# Side-chain choices in a minibinder for a TsaA-like domain

The target is a bacterial TsaA-like domain-containing protein. Its binding site offers strand edges for backbone pairing, hydrophobic side chains beside them, a connecting loop and some acidic residues.

Target sequence: MLGLEHFSHLEVVFLFDRIDPATVRGEPRPPRGDPDAEPVGVFAHRGPYRPNRLGVSRCRLLAVDGLDLHIADLDALSGSPILDVKPYLAEFAPRHPVTQPDWATELMKRYY

Starting minibinder, 73 residues: GLRFFAFAIRDPNAPDPKTQFIIRIFPSYEDADKFAKILEDNTWVDEDDRLMFRDKDGNEKVVTSESIDEALQ

Folding the sequences together gives this model.
Amino acid sequence: MLGLEHFSHLEVVFLFDRIDPATVRGEPRPPRGDPDAEPVGVFAHRGPYRPNRLGVSRCRLLAVDGLDLHIADLDALSGSPILDVKPYLAEFAPRHPVTQPDWATELMKRYY
Amino acid sequence: GLRFFAFAIRDPNAPDPKTQFIIRIFPSYEDADKFAKILEDNTWVDEDDRLMFRDKDGNEKVVTSESIDEALQ
Repeated sequence: MLGLEHFSHLEVVFLFDRIDPATVRGEPRPPRGDPDAEPVGVFAHRGPYRPNRLGVSRCRLLAVDGLDLHIADLDALSGSPILDVKPYLAEFAPRHPVTQPDWATELMKRYY
Repeated sequence: GLRFFAFAIRDPNAPDPKTQFIIRIFPSYEDADKFAKILEDNTWVDEDDRLMFRDKDGNEKVVTSESIDEALQ
């Protein structure tokens, strides 16, 4: 883990391992189960019910302590297996203005 | 198959335990596999979203950096 302590942020790839893969259907679903919302495809949301159950979070690295990385803003369950860790580089921020549908903005208002 | 080298553990002793984790990185896949087996065989999540496990003596413990080290010995 040498050198990682110099980065303030990481990208973490993890597995939603508590989701039964047999329950993942791939069909369009309304966001958050709202019956009044238009359905979206499995790749249009960030939820765990997706083909390979991968999660990706941009996290704060608070400290490196031996084998332990102290992290904030990881949206995983405790016990989640980690597939990869990378430093976040500012140059990987979007190079153009970001757009998204209103329902995605509403979903995120209480997330952090 | 797919192998894991680390696990995210909510840190109950952190200043903000709702948002703070420890990612424990194991020095070998063999150690990570031992830990994964402990999680699969005898763990649960309590109402405070703490990962709990039952050690070999039957004691219920919170998964922490310290209890991971103890469990792998």

The binder's first strand pairs with target G79, S80 and I82, and its second with target L67, L69 and I71. Below, target residues are always labelled as such; all others belong to the binder. Every structure and binding outcome here comes from computation rather than experiment. Each variant is built on the best design so far, the incumbent, and compared with it.

1. With F7L/I9Y, the modelled complex seems more tightly bound. In the first strand, F7 rests on target P81, whereas the smaller leucine meets target G79. Position 9 only grazes the target before and after. Nearby, F5 gains a backbone hydrogen bond to target I82, suggesting better strand pairing, though neither mutation can be credited alone. Both are carried forward.

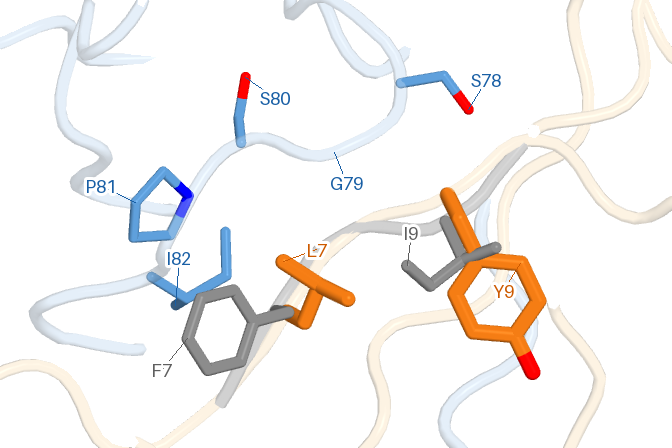
F7L/I9Y beside target S78 to I82, with old side chains gray, new ones orange and target residues blue. Dashes in these pictures mark polar contacts in a single prediction; the text follows the consensus of the predictions, so the two can differ.

2. The predicted effect of F5I/A6Y on binding, judged against the incumbent, is a reduction. Loop position 5 loses its contacts with target I82, L83 and D84. Y6 reaches target V85, but both positions give up backbone hydrogen bonds to target I82. The bulky tyrosine may push the strands apart.

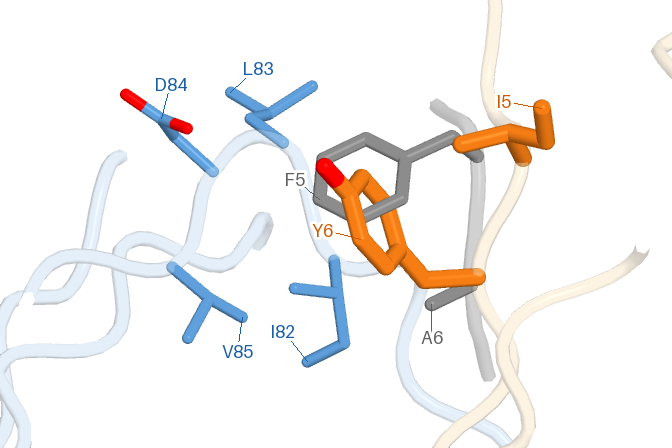
F5I/A6Y beside target I82 to V85.

3. Following R3M/I22M, the complex is predicted to be less stable. Loop position 3 still brushes target L83, and M22, in the second strand, keeps isoleucine's contacts with target D68 and H70. Elsewhere, contacts are both gained and lost, and T19's backbone hydrogen bond to target D73 disappears. The mutated positions themselves offer no clear explanation.

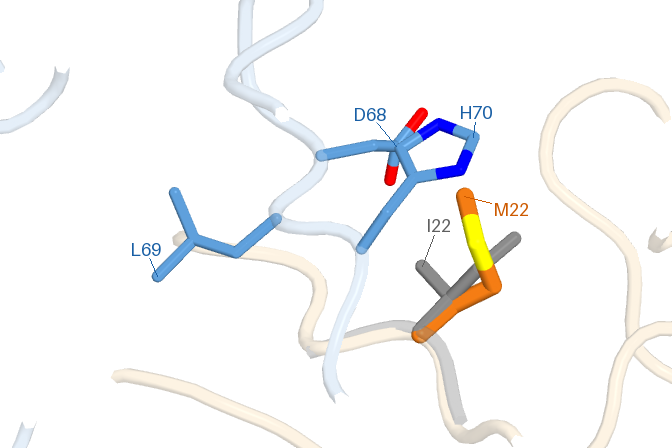
I22M beside target D68, L69 and H70.

4. Relative to the incumbent, A6T/R24M makes the design a far poorer binder in the prediction. Beforehand, A6 pairs with target I82 and R24, in the second strand, lies against target L67. The variant cannot be placed reliably on the target, so its contacts are unknown.

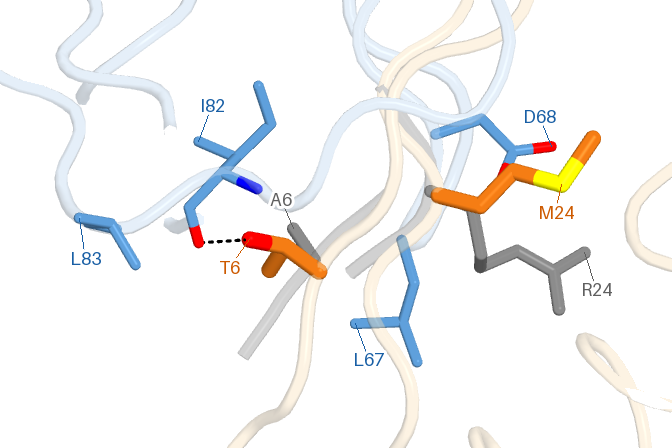
A6T/R24M with target L67, D68, I82 and L83.

5. Were the binder to take on L2F/R24F, the expected result would be a large loss of binding. Aromatic rings replace a loop leucine touching target L83 and the arginine beside target L67. Again no trustworthy bound structure emerges. Position 24, shared with the previous variant, falls under suspicion.

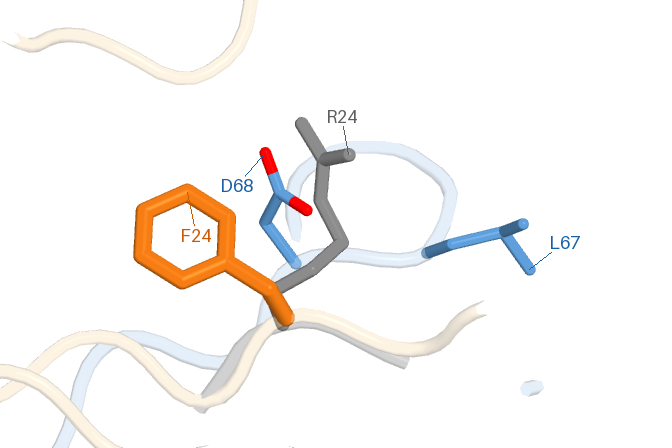
R24F beside target L67 and D68.

6. With F5P/T43G, the computed complex seems more tightly bound. Proline keeps only the contact with target L83, giving up target I82 and D84, while glycine in the third strand ends a faint contact with target R18. F4 now reaches target I82. Proline may hold the loop in a favorable shape, but the contacts do not settle the cause. This variant becomes the incumbent.

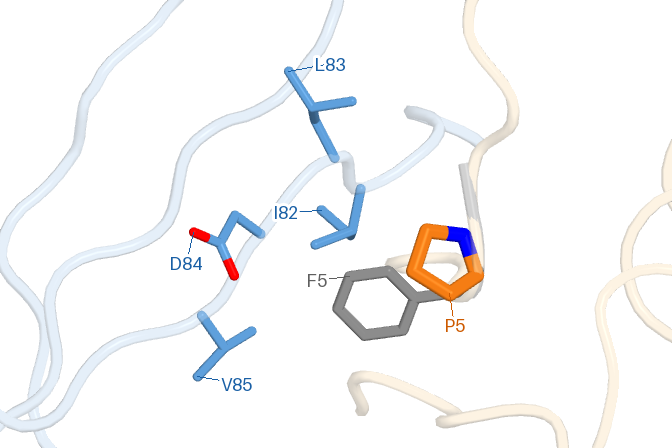
F5P beside target I82 to V85.

7. The effect of F4Y/Y9Q on predicted binding is a reduction. Y4 covers the same patch as F4, formed by target L15, P81, I82 and L83. Q9 loses tyrosine's glancing contact with target D68, and the incumbent's salt bridge from R24 to that aspartate disappears, which may account for the decline.

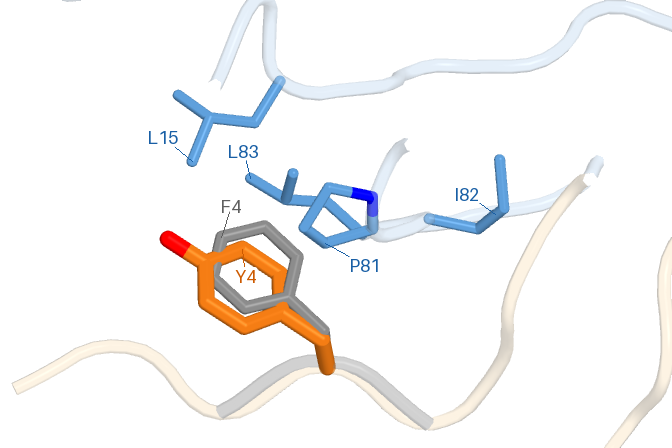
F4Y beside target L15, P81, I82 and L83.

8. Following R10E/R24E, the modelled complex is far less stable. Position 10, in the first strand, keeps its backbone hydrogen bond to target S78. Position 24, however, trades its salt bridge with target D68 for a negative charge close to that residue. Attraction turned into repulsion is the likeliest cause.

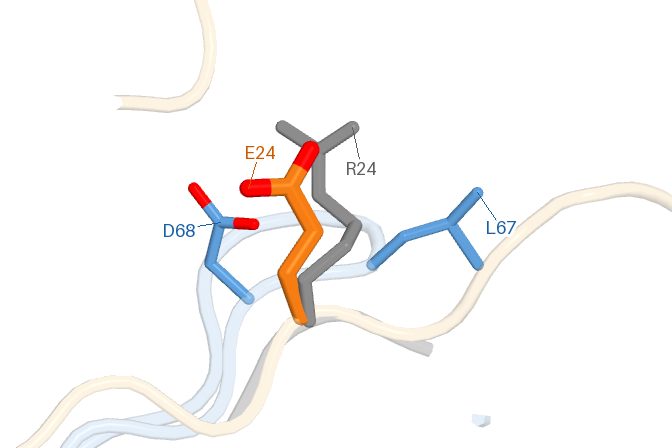
R24E beside target L67 and D68.

9. Relative to the incumbent, L2R/L7I gives a roughly equivalent predicted binder. Arginine, with its long aliphatic stem, preserves leucine's contact with target L83. I7 leaves target G79 and only skims target S80 and I82, while D49 gains contacts with target L77 and S78. Both positions appear tolerant, and the incumbent stays.

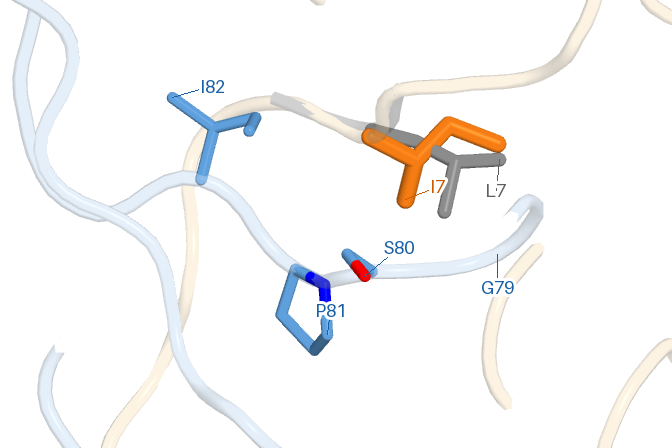
L7I beside target G79 to I82.

10. Were the binder to take on Y9F/E47K, essentially no change in binding would be expected. F9 grazes target S78 and G79 as tyrosine does, though no longer target D68. Loop position 47 makes no lasting contact with either side chain. The tyrosine hydroxyl seems dispensable, and neither mutation is kept.

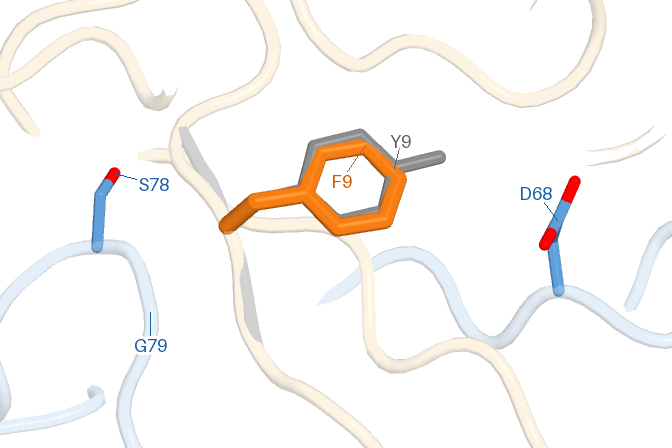
Y9F with target D68, S78 and G79.

11. With A6W/S65E, the modelled complex seems far more loosely bound. W6 keeps the backbone pairing with target I82 and reaches target D84, although P5 loses touch with target L83. In the second helix, S65's hydrogen bond to target D68 gives way to a carboxylate near target D65 and D68. Repulsion is a plausible cause, and tryptophan's bulk may contribute.

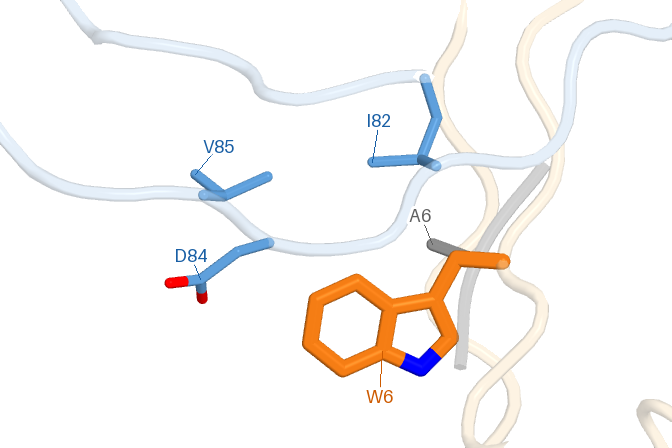
A6W beside target I82, D84 and V85.

12. The computed effect of L2R/F4Y on binding is about neutral. R2 still meets target L83, and Y4 retains all of phenylalanine's contacts. The patch apparently accepts either ring, which points toward Y9Q as the liability in variant 7, without proving it.

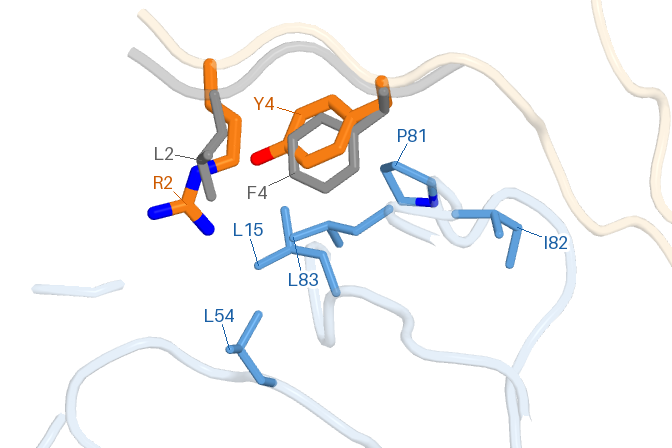
L2R/F4Y with target L15, L54 and P81 to L83.

13. Following Y9Q/R24N, the complex is predicted to be far less stable. Q9 remains peripheral, and L7 loses its contact with target G79. N24 hydrogen-bonds to target D68 but provides neither the salt bridge nor the contact with target L67. A short, neutral amide seems a poor substitute for arginine, though Y9Q may share the blame.

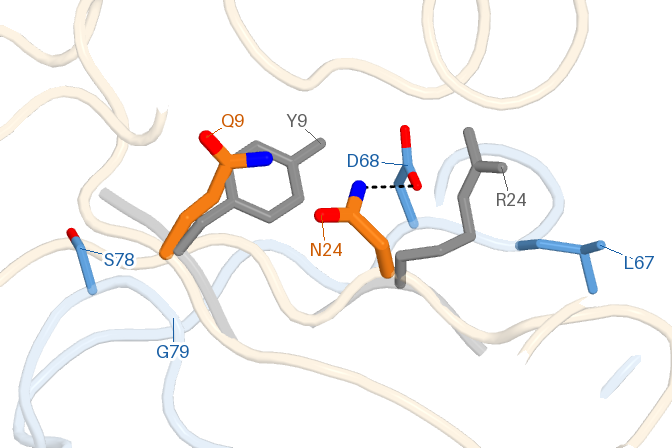
Y9Q/R24N with target L67, D68, S78 and G79.

14. Relative to the incumbent, F21M/I23R yields a far poorer predicted binder. In the incumbent's second strand, F21 lies against target L74 and A76, and I23 nestles among target V12, L69 and I71. The variant has no dependable bound model, but burying a charge in that hydrophobic cluster would probably be costly.

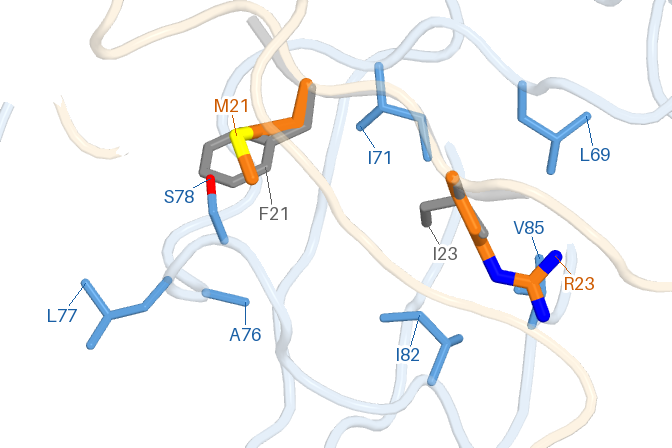
F21M/I23R with target L69, I71, A76 and I82.

15. Were the binder to take on F21W/R24L, the predicted result would be a large loss of binding. W21 keeps phenylalanine's contacts, spreads onto target I71, L77 and S78, and hydrogen-bonds to the backbone of target L74. L24 loses the contact with target L67 and the salt bridge to target D68. Any benefit from tryptophan appears insufficient to offset losing arginine.

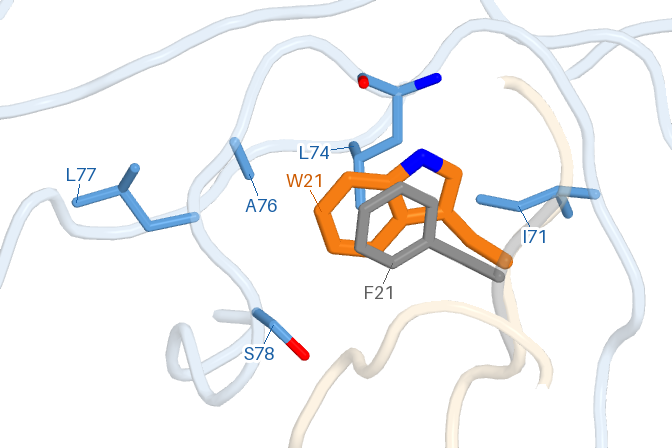
F21W beside target I71, L74 and A76 to S78.

16. With A6L/I25M, the computed complex seems more loosely bound. M25, in the second strand, preserves isoleucine's contacts with target M1, L67 and L69. L6 still touches target I82 but loses the backbone hydrogen bond, while L2 leaves target L83 and F4 leaves target L15 and P81. A larger residue at position 6 may displace the preceding loop.

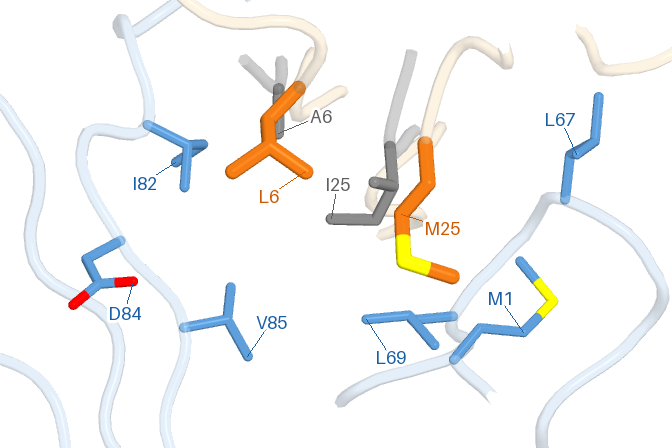
A6L/I25M with target M1, L67, L69 and I82.

The best design overall is variant 6, which carries F5P/F7L/I9Y/T43G. It is predicted to bind far better than the start, and its interface is modelled with confidence.

Final sequence: GLRFPALAYRDPNAPDPKTQFIIRIFPSYEDADKFAKILEDNGWVDEDDRLMFRDKDGNEKVVTSESIDEALQ

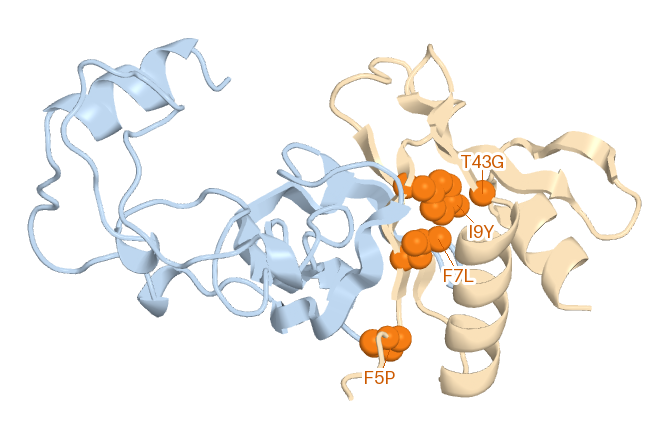
The final complex, with the target pale blue, the binder pale orange and side chains that differ from the start as orange spheres.

For this target, the predictions favor a binder that pairs with both strand edges: A6 and A8 with target G79, S80 and I82, and F21, I23 and I25 with target I71, L69 and L67. Hydrophobic side chains at 21, 23 and 25 and an aromatic ring at 4 cover the neighboring nonpolar surface. Around target D68, the preferred partners are arginine at 24, for its charge and reach, and a neutral hydrogen-bonding serine at 65. Leucine at 7 with tyrosine at 9, and proline at 5 with glycine at 43, are favored as pairs, while positions 2 and 47 appear permissive.

The predictions disfavor acidic side chains near target D68, a charge at 23, the larger replacements tried for A6, and every tested substitute for R24. Because the mutations come in pairs, each of these preferences remains an inference.